# Fitting a nanobody to a mixed helical surface on a Bradyrhizobium DNA-binding protein

The chemical problem at this site was that exposed leucine, valine and isoleucine side chains lay right beside polar and charged groups. A binder had to cover the greasy parts without stranding those groups away from water. The target was a DNA-binding protein from an unclassified Bradyrhizobium, possibly just one domain of it, and the binder was a nanobody. All structures and binding effects here were computed, not measured.

Target: MRKPLKRKIVLAEIPDGRRCYTPEQCAEMLGVAMSTLWLILKSGTLKSFKAGRSRRITADAFHTYQDRGAS

Starting nanobody: QVQLQESGGGLVQPGGSLRLSCAASGSGYRIIVMGWYRQAPGKQREQVATIILGTIPLYADSVKGRFTISRDNAKNTVYLQMNSLKPEDTAVYYCNAKHTRRGERGRESWGQGTQVTVSS

Predicted starting complex, target first:
Amino acid sequence: MRKPLKRKIVLAEIPDGRRCYTPEQCAEMLGVAMSTLWLILKSGTLKSFKAGRSRRITADAFHTYQDRGAS
Amino acid sequence: QVQLQESGGGLVQPGGSLRLSCAASGSGYRIIVMGWYRQAPGKQREQVATIILGTIPLYADSVKGRFTISRDNAKNTVYLQMNSLKPEDTAVYYCNAKHTRRGERGRESWGQGTQVTVSS
Repeated sequence: MRKPLKRKIVLAEIPDGRRCYTPEQCAEMLGVAMSTLWLILKSGTLKSFKAGRSRRITADAFHTYQDRGAS
Repeated sequence: QVQLQESGGGLVQPGGSLRLSCAASGSGYRIIVMGWYRQAPGKQREQVATIILGTIPLYADSVKGRFTISRDNAKNTVYLQMNSLKPEDTAVYYCNAKHTRRGERGRESWGQGTQVTVSS
């Protein structure tokens, strides 16, 4: 039996209207440590971008990451 | 869910080699991380080697240079090549996978374990 999600993830918008997650939110949703999430980002398998000084991941990029290679 | 099946354990002399395999099955999930952990009698389970898709492997210091983790992408299978085995490598070795699916929190799966015994 899997645990329910700890809390509802609220999508944030950046000034250009894209829905985004923080790296911390992505790590929580994937169930991995932040160090693992940073390696995933460094590898390029999960696409990210800088919004000012903050790194962000679009919801589309995150869901594509979850779907790619599934089957 | 993702199911893991280990194989390749056994009894080996010090200095010998073994190759462990772990096959992952389960449709609809993307595997993020696969790896090997071990637990010796009276000790806590410890990480041995992990591989994150698209990155270099990570190893425990005690096995660097002797153990090599590799992955067969086509089969969702990881291998642990164990060379120069020592009595302190004696343990039950467990395969682990972290995996994700859209709409679900990431999950972790464990195999049942395979015994490796290095007799001295």

Numbering runs sequentially along each chain, without an antibody scheme. Every substitution was in the nanobody, and each mutant was built on, and compared with, the running best.

## The hydrophobic patch and the target's tail

K98→I replaced a CDR3 lysine that only grazed the target's G31 and V32. Predicted affinity stayed about level, so the starting design remained the running best. The isoleucine packed against V32, but apparently offered no net advantage over lysine's long hydrocarbon stem.

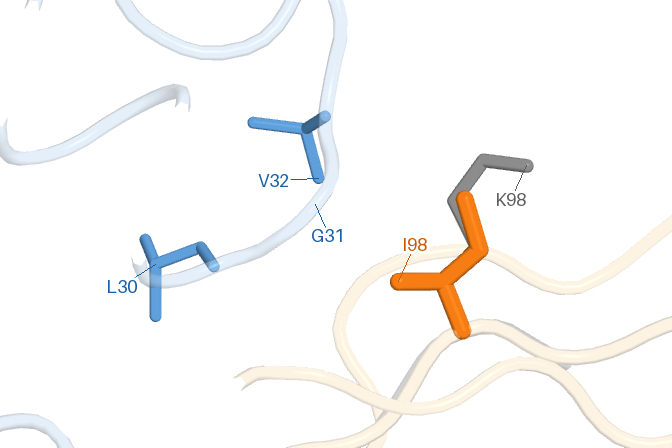
K98→I near the target's L30, G31 and V32, with the old side chain gray, the new one orange and target residues blue. Only one of the repeated predictions is pictured each time, with dashes for its possible hydrogen bonds; only those that persist from model to model count as bonds in the text.

I32→N + E104→D changed a CDR1 isoleucine resting on the target's L30, V32 and I40, and a CDR3 glutamate brushing its M29 and Q66. Predicted binding was far weaker, and no reliable pose emerged. A polar amide probably suited that hydrophobic patch poorly, though the shorter acid could also have contributed.

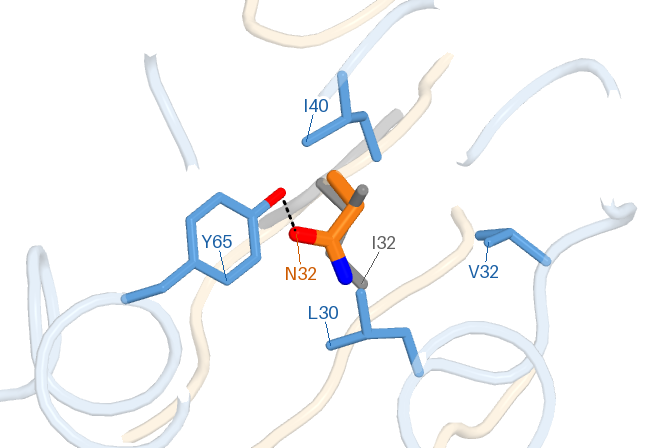
I32→N among the target's L30, V32, I40 and Y65.

In Y29→M + I52→V, the tyrosine had skimmed the target's tail, G69 to S71, and the CDR2 isoleucine had lain against its T36 and L39. Predicted affinity hardly moved, and neither substitution was kept. Valine reached the same partners and methionine stayed peripheral, suggesting that neither original side chain was essential.

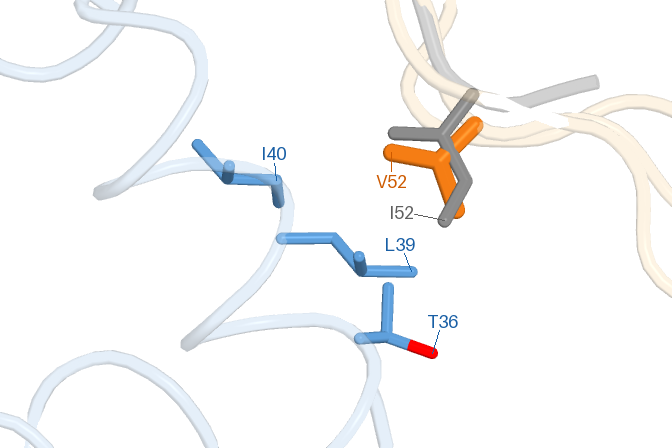
I52→V beside the target's T36, L39 and I40.

S27→T added a methyl group to a CDR1 serine that leaned on the target's S71. Predicted binding was essentially unchanged, so serine stayed. Threonine kept the contact and the binder's G28 gained a backbone hydrogen bond to S71, perhaps worth little at a chain end.

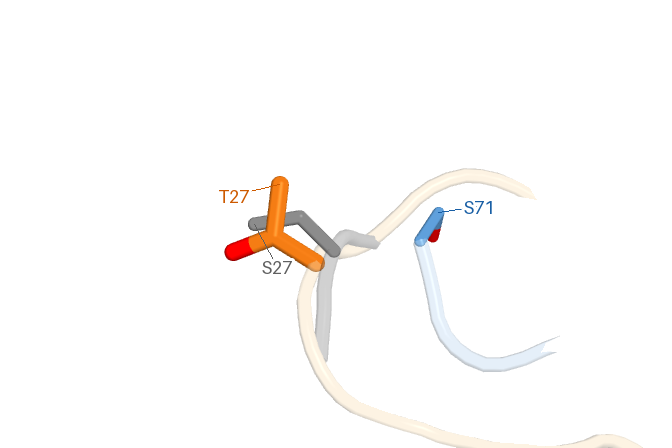
S27→T next to the target's S71.

## CDR3 and the neighbouring CDR1 surface

R101→L + R107→W removed two CDR3 arginines. The first had hydrogen-bonded through its backbone to the target's Q66, while the second had no lasting contact. Predicted affinity fell, and the pair was dropped. The hydrogen bond disappeared and tryptophan found no steady partner. Since leucine has the same backbone groups, a change in loop shape from either substitution was a plausible cause.

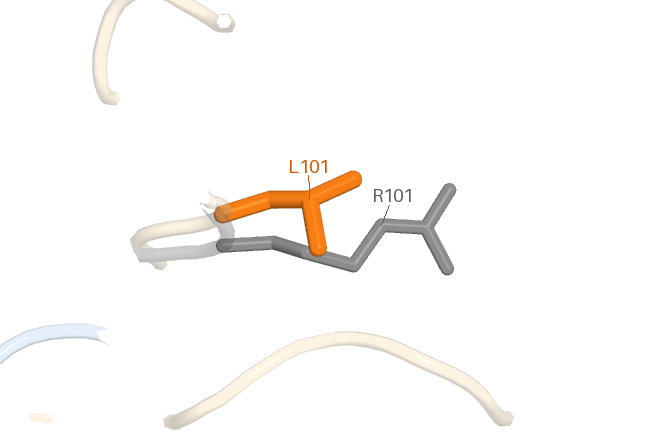
R101→L, with no target residue close enough to draw.

H99→Y altered another CDR3 residue with no persistent hold on the target. Predicted binding was stronger, and this mutant became the running best. Tyrosine made no steady contact either, so the contacts did not explain the gain. It may have supported the loop's conformation.

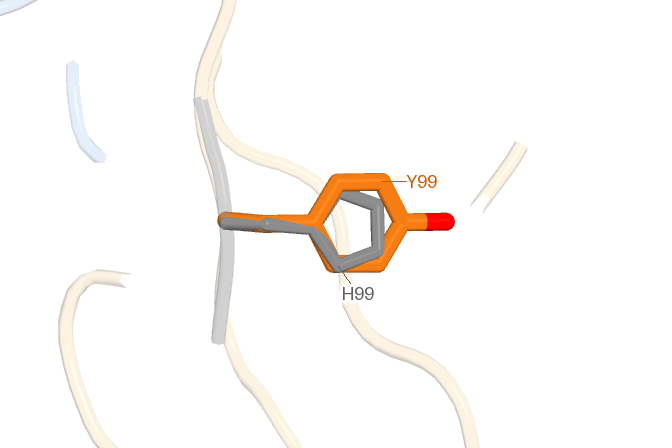
H99→Y, with no target residue within drawing range.

Next came T100→A + E104→L. The threonine had packed on the target's L30 and Q66 and hydrogen-bonded to Q66, which the glutamate's backbone now bonded to as well. Predicted affinity dropped sharply, and the mutant was discarded. Both new residues merely grazed the target, and the binder's R101 also lost its bond to Q66. Loss of this network likely mattered, but the two substitutions could not be separated.

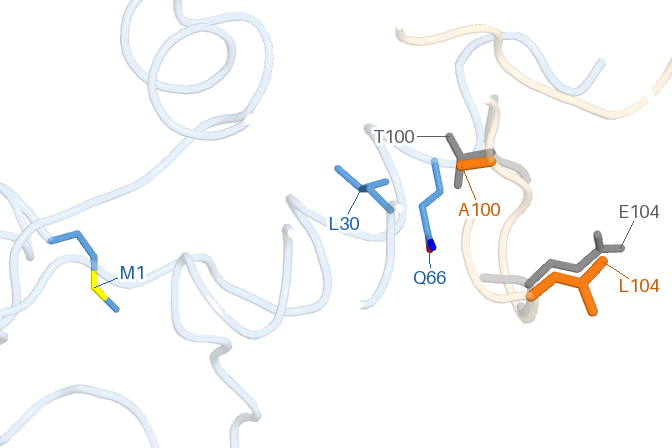
T100→A + E104→L, shown with the target's M1, L30 and Q66.

Y29→S + I32→L involved the tyrosine at the edge of the target's G69 and A70, and the isoleucine on its L30 and V32. Predicted binding came out weaker, so neither was retained. Serine made a backbone hydrogen bond to the target's S71, and leucine kept both partners while adding Y65. These contacts did not account for the loss, although isoleucine's particular branching may have fitted better.

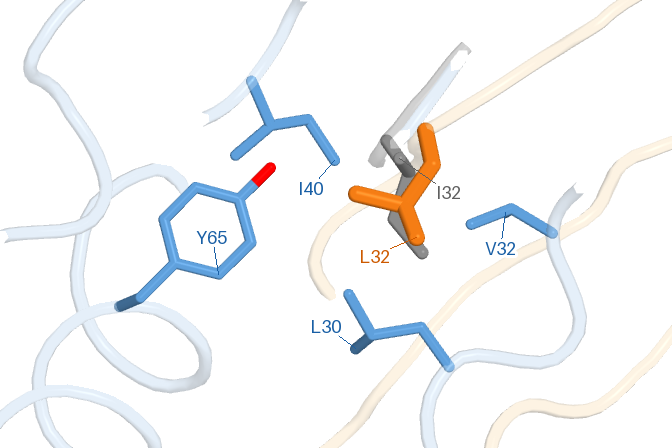
I32→L facing the target's L30, V32, I40 and Y65.

K98→S shortened the lysine lying lightly against the target's G31 and V32. The result was a large fall in predicted affinity, and lysine stayed. Serine hydrogen-bonded to the G31 backbone, but the pose shifted: the binder's R30 lost the target's Y65, and its I32 lost V32. As isoleucine had been tolerated, the position probably needed hydrocarbon bulk more than charge.

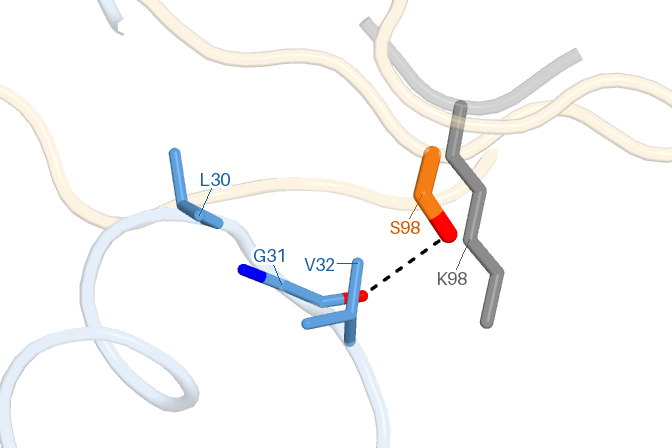
K98→S by the target's L30, G31 and V32.

R102→F replaced an arginine that packed against the target's H63 and D67 and formed a salt bridge with D67. Predicted binding weakened, and the substitution was left behind. Phenylalanine held H63 but lost D67 altogether, perhaps because a rigid, flat ring could not fit against both.

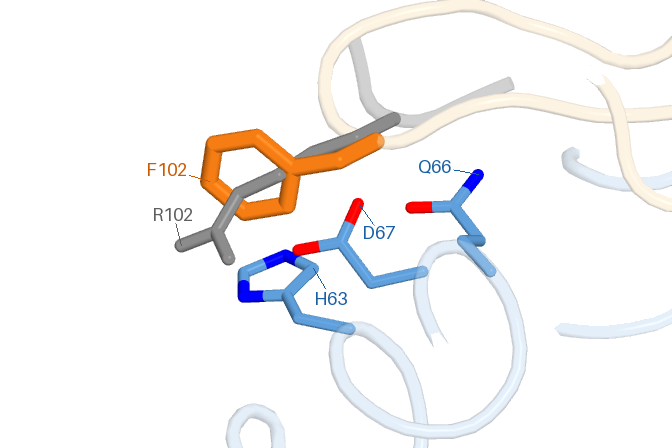
R102→F near the target's H63, Q66 and D67.

## CDR2 and the adjoining CDR1 positions

L53→D + L58→D put acids in place of two CDR2 leucines that had only brushed the target's S43 and L39, respectively. Predicted affinity rose, making this the running best. D53 hydrogen-bonded to the target's T45 and Y65 and packed on Y65, while D58 had no regular contact. A carboxylate is a good acceptor for hydroxyl groups, so D53 was the likelier contributor, although it was not tested alone.

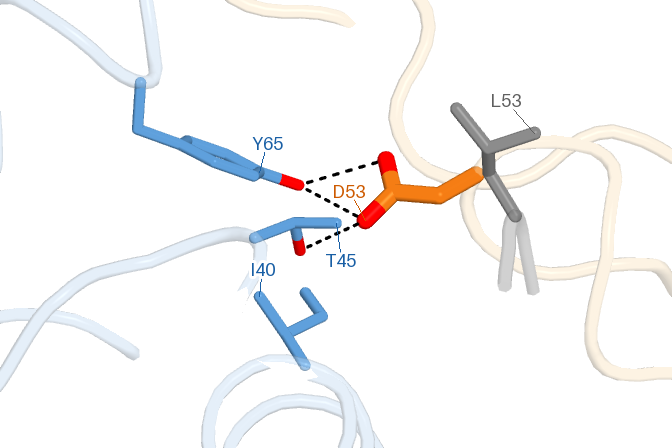
L53→D beside the target's I40, T45 and Y65.

In R30→H + I52→T, the arginine had packed on the target's Y65 and R68 and hydrogen-bonded to their backbones. The isoleucine had covered its T36, L39 and I40. Predicted binding strengthened, and both substitutions were carried forward. Histidine kept the packing without the hydrogen bonds, and threonine still met L39 and I40. The binder's V33, D53 and I56 gained packing on the target's T36, T45 and K42, respectively. Smaller side chains may have let the loops settle closer, and removing a positive charge beside R68 may have helped.

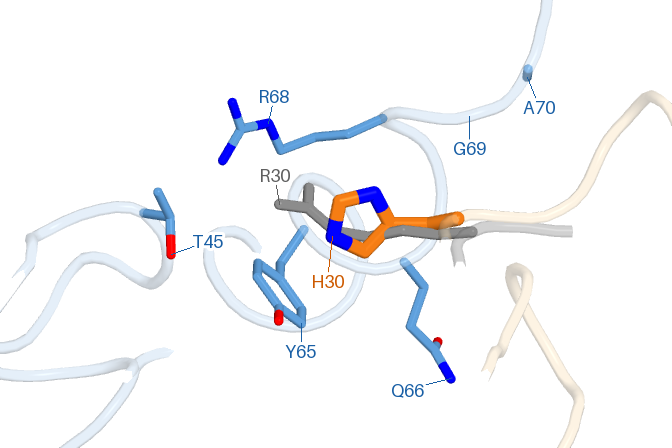
R30→H near the target's Y65, R68 and surrounding residues.

Y29→H + G54→D changed the tyrosine grazing the target's G69 and a glycine just reaching its S43 and T45. Predicted affinity declined, and the running best stood. Histidine remained marginal. D54 packed on S43 and T45, but the binder's D53 lost its hold on T45 and T52 lost I40. The new acid may have crowded or repelled its neighbour, though the histidine could not be excluded as a cause.

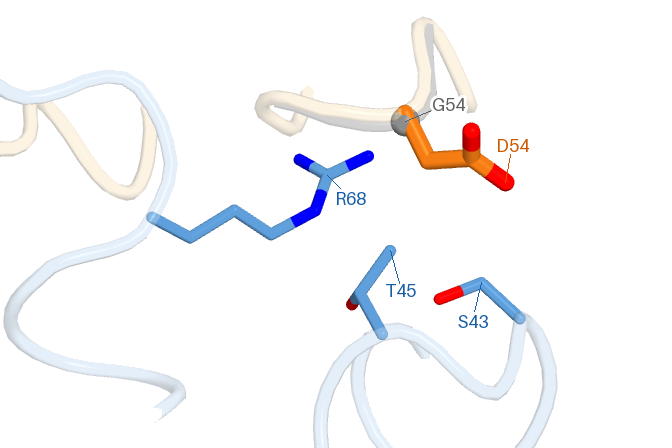
G54→D by the target's S43, T45 and R68, with the old binder laid onto the new pose.

## Around H63, D67 and the edges of the patch

R102→I took away the arginine that lay on the target's H63 and salt-bridged to its D67. Predicted binding was about the same, and arginine was retained. Isoleucine packed on both residues with no salt bridge. This suggested that phenylalanine's problem had been shape more than lack of charge.

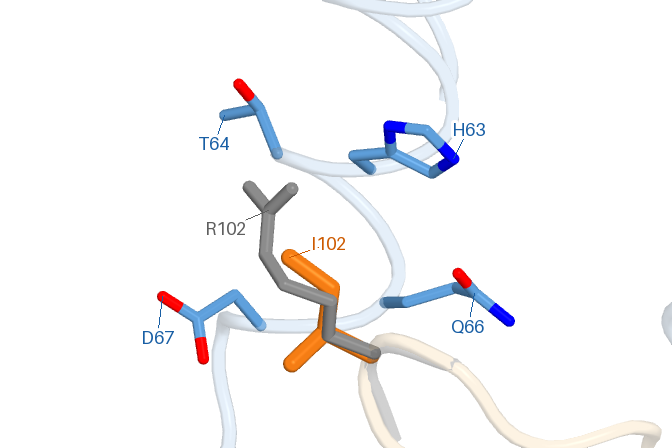
R102→I alongside the target's H63, T64, Q66 and D67.

I56→N + G106→L altered a CDR2 isoleucine spanning the target's L39, K42 and S43, and a CDR3 glycine bonded backbone to backbone with its M29. Predicted affinity fell steeply, and the pair was rejected. Asparagine kept only L39. Leucine packed on the target's L30 and G31, but the M29 bond vanished, as did the binder's T100 contact with L30 and R101 bond to Q66. Lost CDR2 packing, a displaced CDR3, or both could have been responsible.

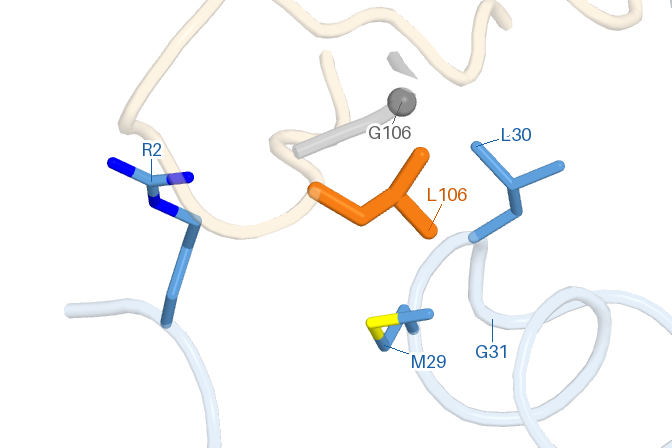
G106→L near the target's R2, M29, L30 and G31.

G28→V + D53→N changed a glycine skimming the target's G69 and A70, and the aspartate hydrogen-bonded to its T45 and Y65. Predicted binding was weaker, so both originals stayed. Valine had no stable contact, and asparagine lost both hydrogen bonds despite its similar size. That pointed to the value of a charged acceptor, though valine may also have strained CDR1.

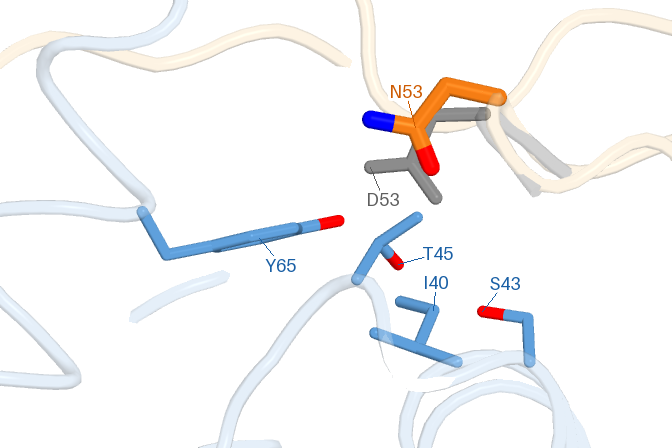
D53→N with the target's I40, S43, T45 and Y65.

D58→K + R102→K replaced an aspartate at the fringe of the target's L39 and the arginine on its H63 and D67. There was little change in predicted affinity, and neither was adopted. K58 hydrogen-bonded to the target's S35, while K102 kept its packing without the salt bridge. Unless the effects cancelled, neither the acid at 58 nor that bridge was essential.

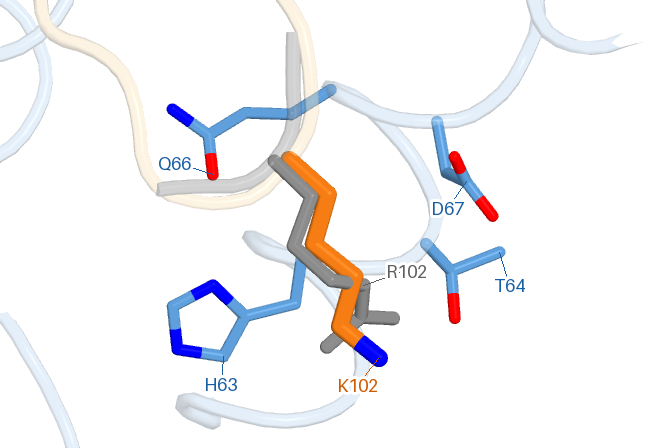
R102→K next to the target's H63, T64, Q66 and D67.

K98→Y swapped the lysine, by now packed on the target's V32, for an aromatic residue. Predicted binding held steady, and lysine remained. Tyrosine covered both G31 and V32, consistent with a position that accepted several bulky shapes.

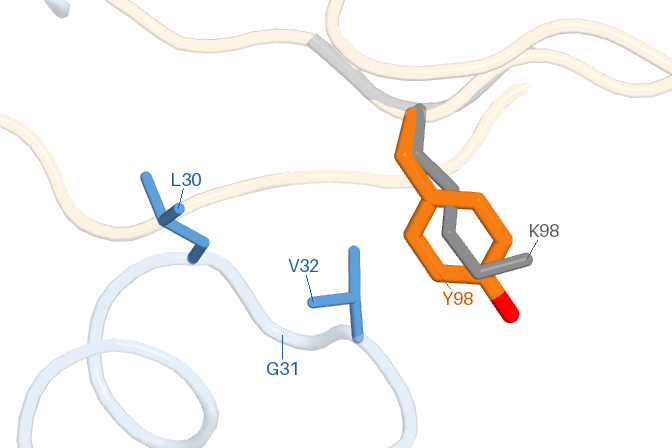
K98→Y against the target's L30, G31 and V32.

## What this target wants from a binder

The best design overall carried R30→H + I52→T + L53→D + L58→D + H99→Y. Its predicted binding was far stronger than the starting nanobody's, and its interface was modelled with confidence.

Final nanobody: QVQLQESGGGLVQPGGSLRLSCAASGSGYHIIVMGWYRQAPGKQREQVATITDGTIPDYADSVKGRFTISRDNAKNTVYLQMNSLKPEDTAVYYCNAKYTRRGERGRESWGQGTQVTVSS

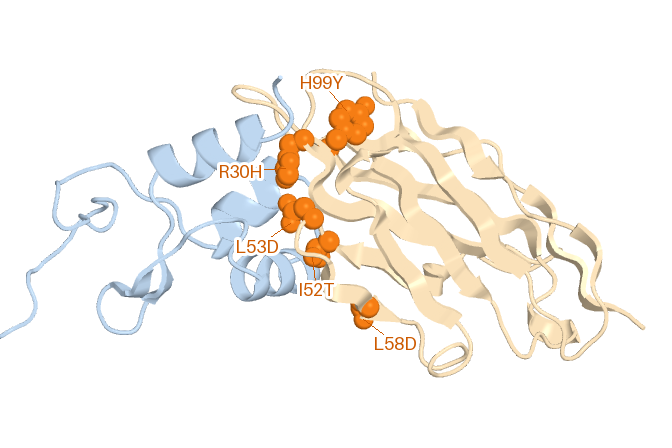
The final complex, with the target pale blue, the binder pale orange and side chains that differ from the start as orange spheres.

The predictions favored hydrophobic cover from the binder's I32 over the target's L30, I40 and Y65, and from I56 along L39, K42 and S43. Nearby, they favored compact T52, H30 against the target's Y65 and R68, and an aspartate at 53 facing the hydroxyls of T45 and Y65. Much of this evidence came from paired substitutions, so individual roles remained inferences.

In CDR3, they favored a bulky side chain at 98, tyrosine at 99, and a non-aromatic residue at 102 able to pack on both H63 and D67. The final model also held the target's Q66 through the binder's T100 and the backbones of R101 and E104, its M29 through G106, and its E28 through a salt bridge with R105.

The predictions argued against serine at 98 and phenylalanine at 102. Less directly, they discouraged asparagine at 32, 53 or 56, side chains on the glycines at 54 and 106, and changes that disturbed the hydrogen bonds to Q66. Extra contacts with the target's tail brought no predicted gain.